# Interface edits in a nanobody designed against ToxN

The binder covered a mostly helical surface of ToxN, the toxin of a type III toxin-antitoxin system from Pasteurellaceae. Aromatic and aliphatic side chains lay among polar and charged ones, with strand and loop residues alongside. All structures and effects on binding described here were computational predictions, and none was measured.

Target sequence: MNDKLKLYRVTDHYLDFLREVKPKIPMNKDNGKNRPFVGIVLSINGMKYIAPLSSKKGKGQSDFKVKIGNEQKATVRFAYMFPLVNSALVDIDYTKEFQLDFKYTALLINEDLYINQHKDRIHEIATKTYTNTVTKRFGFENFCRDFAKLEDRSKSYIME

Starting nanobody sequence: QVQLVESGGGLVQAGGSLRLSCAASGRTRSILSMGWFRQAPGKEREFVAVVTSDGGKTDYAHSVKGRFTISRDNAKNTVYLQMNSLKPEDTAVYYCAVLAGGPDDRNYLYWGQGTQVTVSS

This is the structural model for those sequences.
Amino acid sequence: MNDKLKLYRVTDHYLDFLREVKPKIPMNKDNGKNRPFVGIVLSINGMKYIAPLSSKKGKGQSDFKVKIGNEQKATVRFAYMFPLVNSALVDIDYTKEFQLDFKYTALLINEDLYINQHKDRIHEIATKTYTNTVTKRFGFENFCRDFAKLEDRSKSYIME
Amino acid sequence: QVQLVESGGGLVQAGGSLRLSCAASGRTRSILSMGWFRQAPGKEREFVAVVTSDGGKTDYAHSVKGRFTISRDNAKNTVYLQMNSLKPEDTAVYYCAVLAGGPDDRNYLYWGQGTQVTVSS
Repeated sequence: MNDKLKLYRVTDHYLDFLREVKPKIPMNKDNGKNRPFVGIVLSINGMKYIAPLSSKKGKGQSDFKVKIGNEQKATVRFAYMFPLVNSALVDIDYTKEFQLDFKYTALLINEDLYINQHKDRIHEIATKTYTNTVTKRFGFENFCRDFAKLEDRSKSYIME
Repeated sequence: QVQLVESGGGLVQAGGSLRLSCAASGRTRSILSMGWFRQAPGKEREFVAVVTSDGGKTDYAHSVKGRFTISRDNAKNTVYLQMNSLKPEDTAVYYCAVLAGGPDDRNYLYWGQGTQVTVSS
């Protein structure tokens, strides 16, 4: 039985730390052009991973389609997941988020609900994506992040 | 398009209760979320509560958690705000807000006209 999945943000400090070795790791802010990172946290191979929740309508084999009213509104993109530690997680303050952007946040709570109705499928896709990537099967290594390198980087993270 | 009509506001003494209603009409099948905001004179409009269209998830501002309950009647396309243990600080105009999808794959935010709630000490 899989525990309830939660949406989290990630600290700037940790994202910057990963970006030093992988420059395509996202930023929370880029002159107001990007919405801060949000994702769901999973345990994979004994390590904590976060998978981004994107408004893009991904259709790949490493994607989980997030639907509201039978229409895809978002995607959990396991190709772009990365490992992290508990100190890198930031809880979402929904009161503040609703105050700042009700439209986005009202959509986000629908997506969260759908995600938690499909926890087993989400874990299945995430585990398959990880395994196929690290064992270089079915071409997954060509479009997924370098999980092994990021795991090595994450292990050297010192919260300060 | 979605049209919203609030009702249920009024004058009540501190410690009392009120139930606000917001009836939606028009393209109601496209509604994703419904919620409430409030605005006191001279203050910014502030988030109060929200519920998903299927009723599966709710959230509340910290200032009202435990005292207010949001709920839906899907058959009537109506959202309710049950306000208990009211305080003078709850005095405001309460606005219904609805997030709905459009046929163009965009999401639209609709507001009601507001209903006055006054809590006397």

Residues are numbered sequentially along each chain, not by an antibody scheme. Each mutant was made from and compared with the baseline, the best design up to that point.

## 1. Binder Asp54 and Asp59

The edits, both in CDR2, were aspartate 54 to isoleucine and aspartate 59 to glycine. Asp54 had grazed target Leu113 and Gln117, and Asp59 had rested against target Phe98.

This mutant was predicted to bind more weakly than the baseline. Ile54 only brushed target Leu113, Gly59 made no lasting contact, and binder Ser33 lost its hydrogen bond to the target Ala106 backbone. The added hydrophobic group apparently found too little surface to offset these losses.

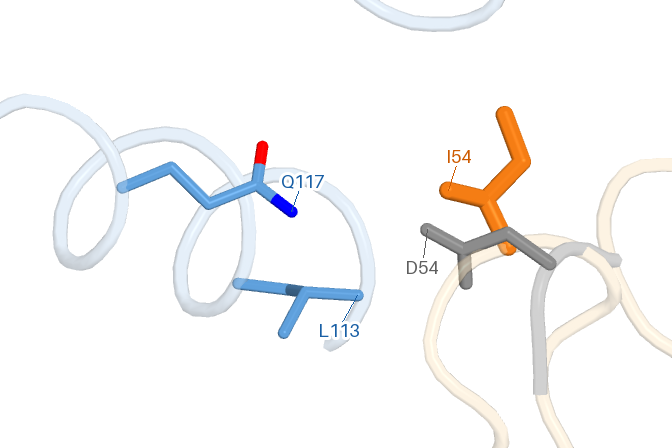
Aspartate 54 to isoleucine is shown near target Leu113 and Gln117, with the old side chain gray, the new one orange and target residues blue. In every panel, a dashed line is a polar contact in that particular model; a bond that most other predictions lack is treated as absent in the text.

## 2. Binder Ser33 and Asp105

Serine 33 to glutamine (CDR1) was paired with aspartate 105 to serine (CDR3). Ser33 had hydrogen-bonded to target Asn110 and the Ala106 backbone. Asp105 had formed a salt bridge with target Lys57, close to the like-charged target Glu71.

The pair was expected to weaken the complex greatly, and the binder could not be placed reliably. Glutamine may have been too long for serine's close hydrogen bonds, although losing the salt bridge could also have mattered.

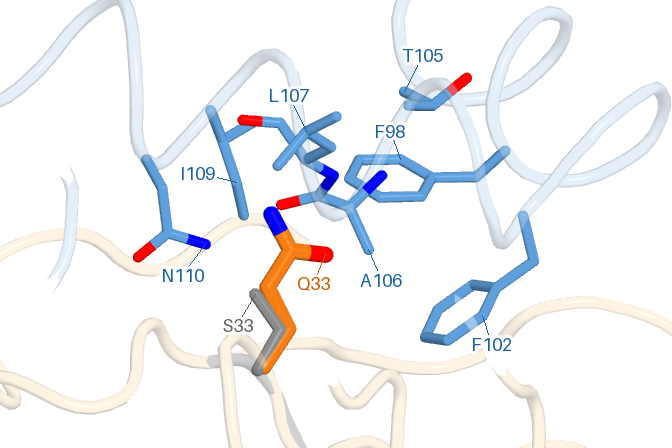
Serine 33 to glutamine is overlaid on the baseline pose near target Ala106, Ile109 and Asn110.

## 3. Binder Val50 and Leu99

This mutant combined valine 50 to leucine (CDR2) with leucine 99 to aspartate (CDR3). Val50 had packed against target Phe98, Phe102 and Ile109, and Leu99 against target Lys103, Ala106 and Leu107.

The variant was predicted to be far less able to bind, and no dependable arrangement emerged. A carboxylate is costly to bury against nonpolar groups, and the longer Leu50 may also have crowded the phenylalanines.

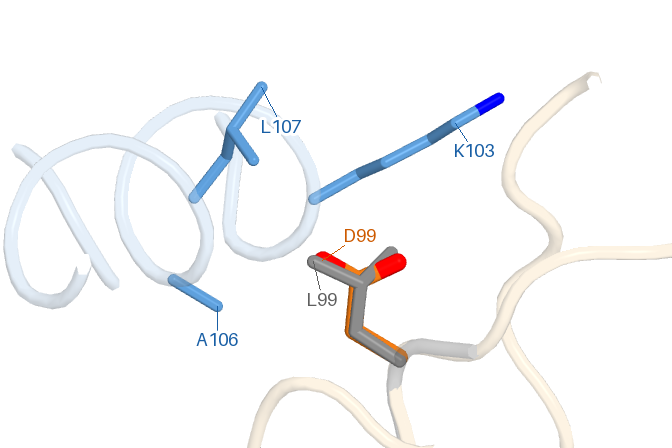
Leucine 99 to aspartate is overlaid on the baseline pose beside target Lys103, Ala106 and Leu107.

## 4. Binder Ser33 and Thr52

Serine 33 to glutamate accompanied threonine 52 to histidine (CDR2). Ser33 had bonded to target Ala106 and Asn110, while Thr52 had lain against target Ile109 and Asn110.

Following these edits, the modelled complex was much less stable and its geometry uncertain. Both replacements added bulk beside target Asn110, where there was probably little room.

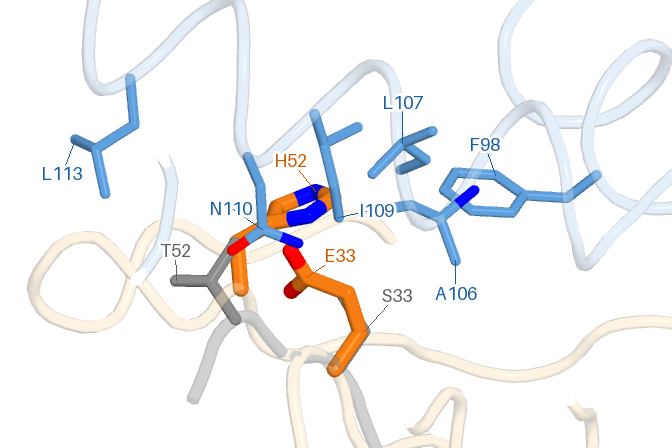
Serine 33 to glutamate and threonine 52 to histidine are overlaid on the baseline pose near target Ala106, Ile109 and Asn110.

## 5. Binder Asp54 and Gly56

The edits were aspartate 54 to leucine and glycine 56 to aspartate, in CDR2. Both original residues had lightly touched target Leu113, and Asp54 also Gln117.

Predicted binding fell sharply, leaving no trustworthy pose. Such faint contacts did not explain so large an effect; a change in loop shape was one possibility.

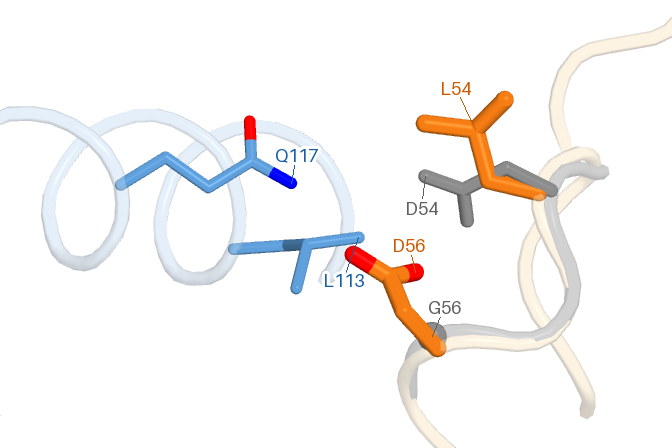
Aspartate 54 to leucine and glycine 56 to aspartate are overlaid on the baseline pose near target Leu113 and Gln117.

## 6. Binder Leu32 and Thr52

Leucine 32 to proline (CDR1) was combined with threonine 52 to serine. Leu32 had packed against target Ile68 and made a backbone hydrogen bond to target Asn110. Thr52 had contacted target Ile109 and Asn110.

This binder was predicted to bind far more weakly than the baseline, and its placement was unresolved. Proline restricts the backbone and may have distorted CDR1, but neither edit was tested alone.

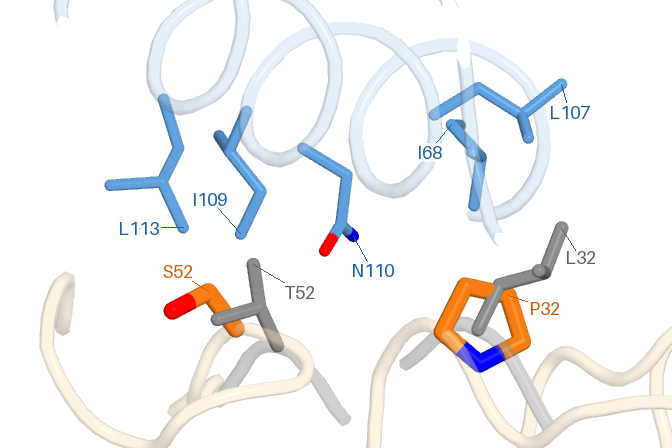
Leucine 32 to proline and threonine 52 to serine are shown near target Ile68, Ile109 and Asn110.

## 7. Binder Thr52

The single edit was threonine 52 to alanine, shortening the side chain that had rested on target Ile109 and Asn110.

The edit was expected to strengthen the complex, and the mutant became the baseline. Ala52 still packed against target Ile109. Binder Ser33 gained packing with target Ala106, and framework Phe47 with target Thr95 and Gln99, although binder Leu32 lost its backbone hydrogen bond. Removing the branched side chain probably let the surfaces settle closer.

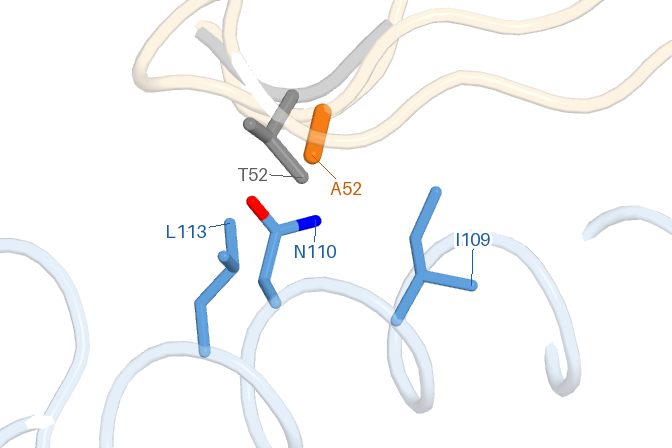
Threonine 52 to alanine is shown beside target Ile109, Asn110 and Leu113.

## 8. Binder Ser33 and Ala52

Serine 33 to aspartate was paired with alanine 52 to threonine, a reversion. Ser33 had been nestled against target Ala106, bonding to its backbone and to target Asn110, and Ala52 had touched target Ile109.

The variant was predicted to be much less able to bind, with no reliable docking. Because the starting design had docked with Thr52, Asp33 was the likelier cause. A charged aspartate cannot donate a hydrogen bond as serine's hydroxyl can.

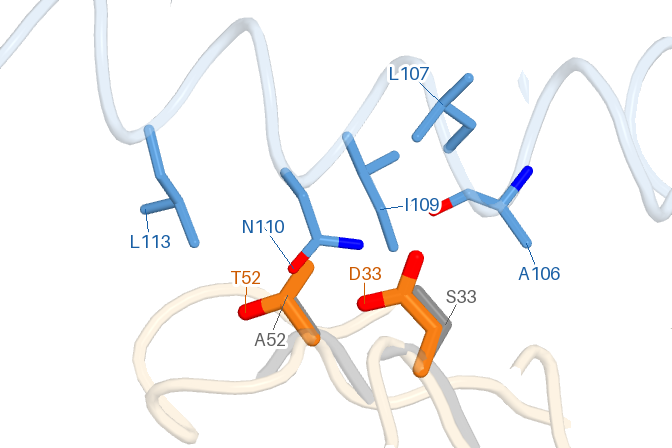
Serine 33 to aspartate and alanine 52 to threonine are overlaid on the baseline pose near target Ala106, Ile109 and Asn110.

## 9. Binder Ala52 and Asp105

The edits were alanine 52 to leucine and aspartate 105 to tryptophan. Ala52 had packed against target Ile109, and Asp105 had paired with target Lys57 near Glu71.

With both in place, the computed complex was far less stable and poorly defined. Leucine may have overfilled a tight site, while tryptophan put a large neutral ring among charged target residues.

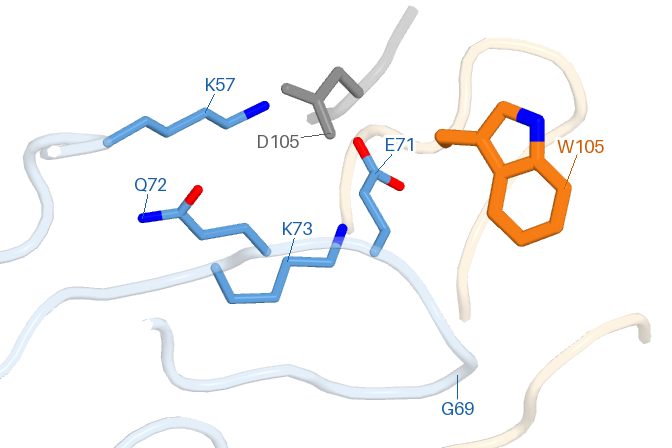
Aspartate 105 to tryptophan is shown near target Lys57, Glu71 and Lys73.

## 10. Binder Lys57 and Tyr108

Lysine 57 to arginine (CDR2) accompanied tyrosine 108 to glutamine (CDR3). The binder's Lys57 had packed against target Ile109 and Leu113 and formed a salt bridge with target Asp112, near the like-charged target Lys4. Tyr108 had skimmed target Lys103.

Predicted binding went up, and both edits entered the baseline. Arg57 kept the Ile109 packing and the salt bridge but no longer packed against Leu113 or sat close to Lys4. Gln108 remained peripheral. Reduced repulsion may have helped, though the edits were not separated.

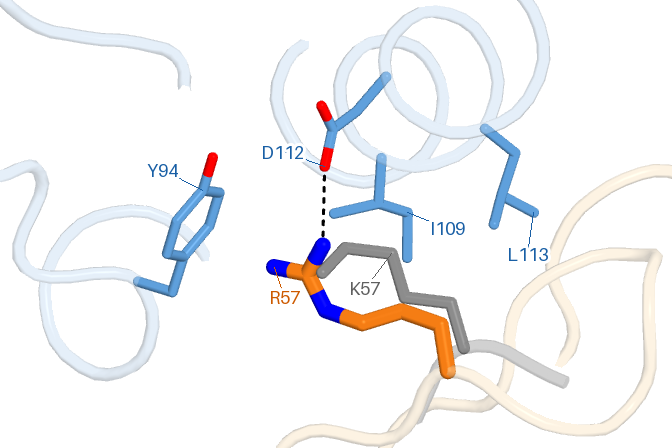
Lysine 57 to arginine is shown with target Tyr94, Ile109, Asp112 and Leu113.

## 11. Binder Ala52 and Ser53

This mutant combined alanine 52 to glycine with serine 53 to glutamate. Ala52 had rested on target Ile109, and Ser53 had hydrogen-bonded to target Asn110 through both backbone and side chain.

It was predicted to bind much more weakly than the baseline. Gly52 only grazed target Ile109 and Asn110, and Glu53 kept just the backbone bond. Lost packing, greater loop flexibility or the new charge could each have contributed.

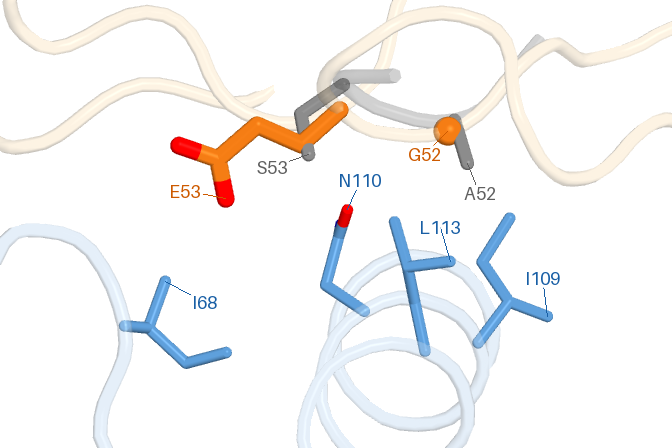
Alanine 52 to glycine and serine 53 to glutamate are shown near target Ile109 and Asn110.

## 12. Binder Ser33 and Asp105

The edits were serine 33 to arginine and aspartate 105 to leucine. Ser33 had held target Ala106 and Asn110. In this baseline, Asp105 had made a backbone hydrogen bond to target Lys73, near Glu71.

The pair was expected to weaken the complex severely, and no credible binding mode was found. Arginine probably could not fit serine's space, and leucine seemed ill suited to the charged surroundings of position 105.

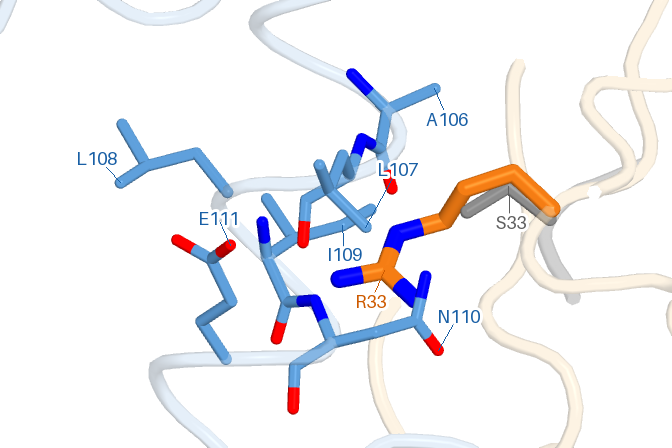
Serine 33 to arginine is overlaid on the baseline pose near target Ala106, Leu107 and Asn110.

## 13. Binder Arg57 and Asp105

Arginine 57 to isoleucine was paired with aspartate 105 to threonine. Arg57 had packed against target Ile109 and formed a salt bridge with Asp112. Asp105 had bonded through the backbone to target Lys73.

The variant was predicted to be far less able to bind. Ile57 packed against target Ile109 and Leu113, Thr105 kept the backbone bond, and binder Leu109 gained contact with target Lys103. The extra packing apparently could not make up for the lost charges, notably the partner for target Asp112.

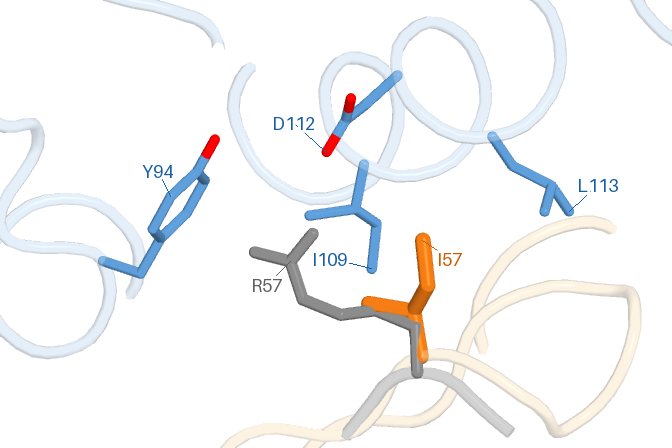
Arginine 57 to isoleucine is shown with target Tyr94, Ile109, Asp112 and Leu113.

## 14. Binder Ala52 and Ser53

Alanine 52 to arginine accompanied serine 53 to aspartate. Ala52 had contacted target Ile109, and Ser53 had bonded to target Asn110.

Following these edits, the modelled complex was much less stable. Arg52 bonded to the target Ile109 backbone and packed against Ile109, Asn110 and Leu113, but Asp53 lost steady contact. Binder Ser33, Val50 and Asp54 lost packing with target Ala106, Ile109 and Leu113, respectively. Arginine may have made its contacts by wedging its neighbours away.

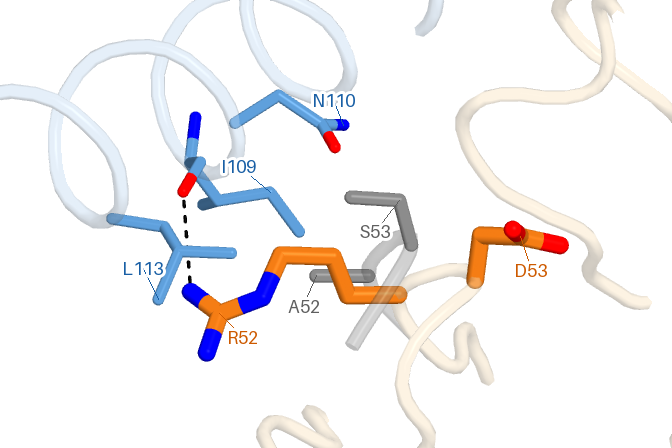
Alanine 52 to arginine and serine 53 to aspartate are shown beside target Ile109, Asn110 and Leu113.

## 15. Binder Ser33

The only edit was serine 33 to alanine, removing the hydroxyl that had bonded to target Asn110 and the Ala106 backbone.

Predicted binding went down. Ala33 merely brushed both residues. Binder Leu32 regained its backbone bond to target Asn110, binder His62 bonded to target Asp93, and binder Leu99 exchanged packing with target Ala106 for Lys103. These shifts apparently did not compensate, suggesting that the hydroxyl mattered as well as small size.

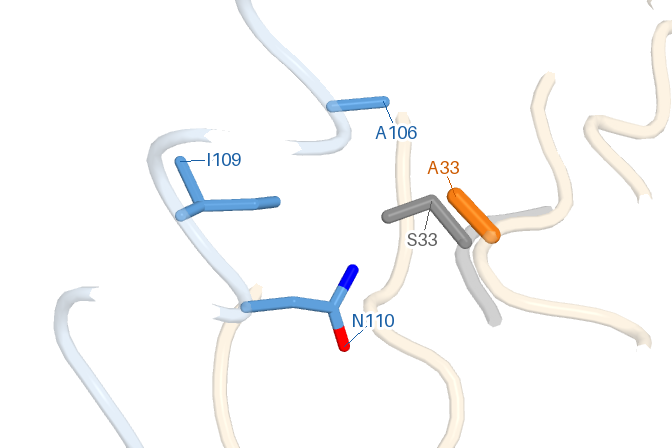
Serine 33 to alanine is shown beside target Ala106, Ile109 and Asn110.

## 16. Binder Ala52 and Gly56

The edits were alanine 52 to serine and glycine 56 to serine. Ala52 had packed against target Ile109, whereas Gly56 had made no persistent contact.

This mutant was predicted to bind more strongly than the baseline and replaced it. Ser52 kept the Ile109 packing, and Ser56 lightly touched target Leu113. Binder Arg57 gained packing with target Tyr94, and binder Leu99 with target Lys103, while Ser53 lost its side-chain bond to target Asn110 and Asp54 its contact with Leu113. CDR2 may have seated slightly differently, but neither edit could be credited alone. Ser52's tolerance here pointed to proline as the problem in mutant 6.

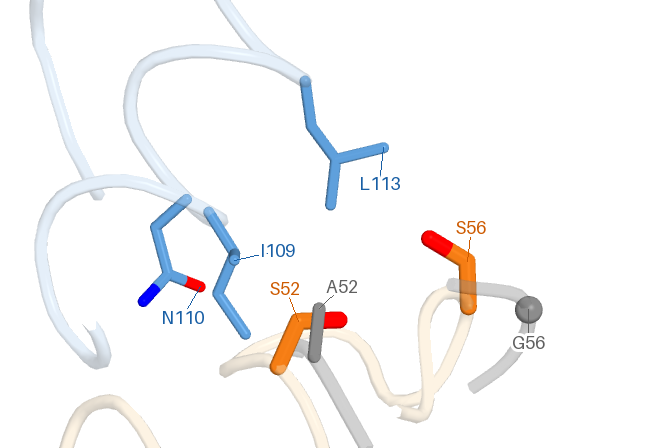
Alanine 52 to serine and glycine 56 to serine are shown near target Ile109, Asn110 and Leu113.

## The resulting design

Mutant 16 was the best overall, differing from the start at Ser52, Ser56, Arg57 and Gln108. Its interface was modelled with confidence, and it was predicted to bind far better than the starting nanobody.

Final sequence: QVQLVESGGGLVQAGGSLRLSCAASGRTRSILSMGWFRQAPGKEREFVAVVSSDGSRTDYAHSVKGRFTISRDNAKNTVYLQMNSLKPEDTAVYYCAVLAGGPDDRNQLYWGQGTQVTVSS

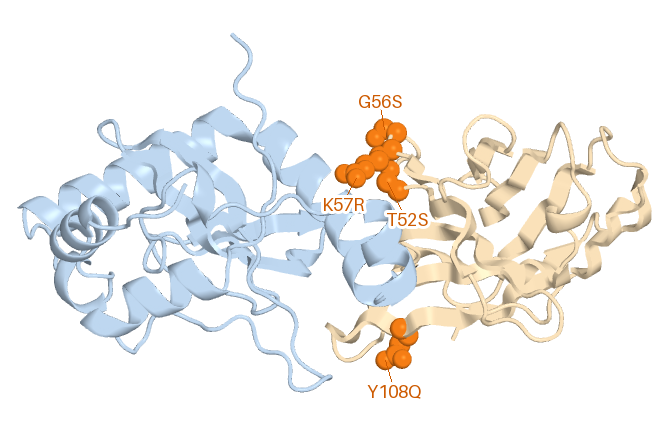
The whole final complex is shown with the target pale blue, the binder pale orange and side chains that differ from the start as orange spheres.

## What the predictions favored

The modelled interface rested on nonpolar packing. Binder Phe37, Phe47, Val50 and Leu109 covered the patch around target Phe98 and Phe102, binder Leu99 met target Ala106 and Leu107, and binder Leu32 met target Ile68. Backbone hydrogen bonds from framework Arg45, Phe47 and Tyr60 to target Gln99 and Thr95 supported it, though those positions were never edited.

Facing target Ala106, Ile109 and Asn110, the predictions favored small side chains: serine at binder position 33, alanine or serine at 52, and the original serine at 53. They also favored a positive charge at binder position 57, opposite target Asp112, and keeping aspartate at 105, near target Lys57.

The changes to avoid were bulk or charge at binder positions 33, 52 and 53, charge at 99, proline at 32, and hydrophobic replacements at 54, 57 and 105. Most of these appeared only in paired edits, so the case against each was less certain than that for keeping Ser33 and shrinking Thr52.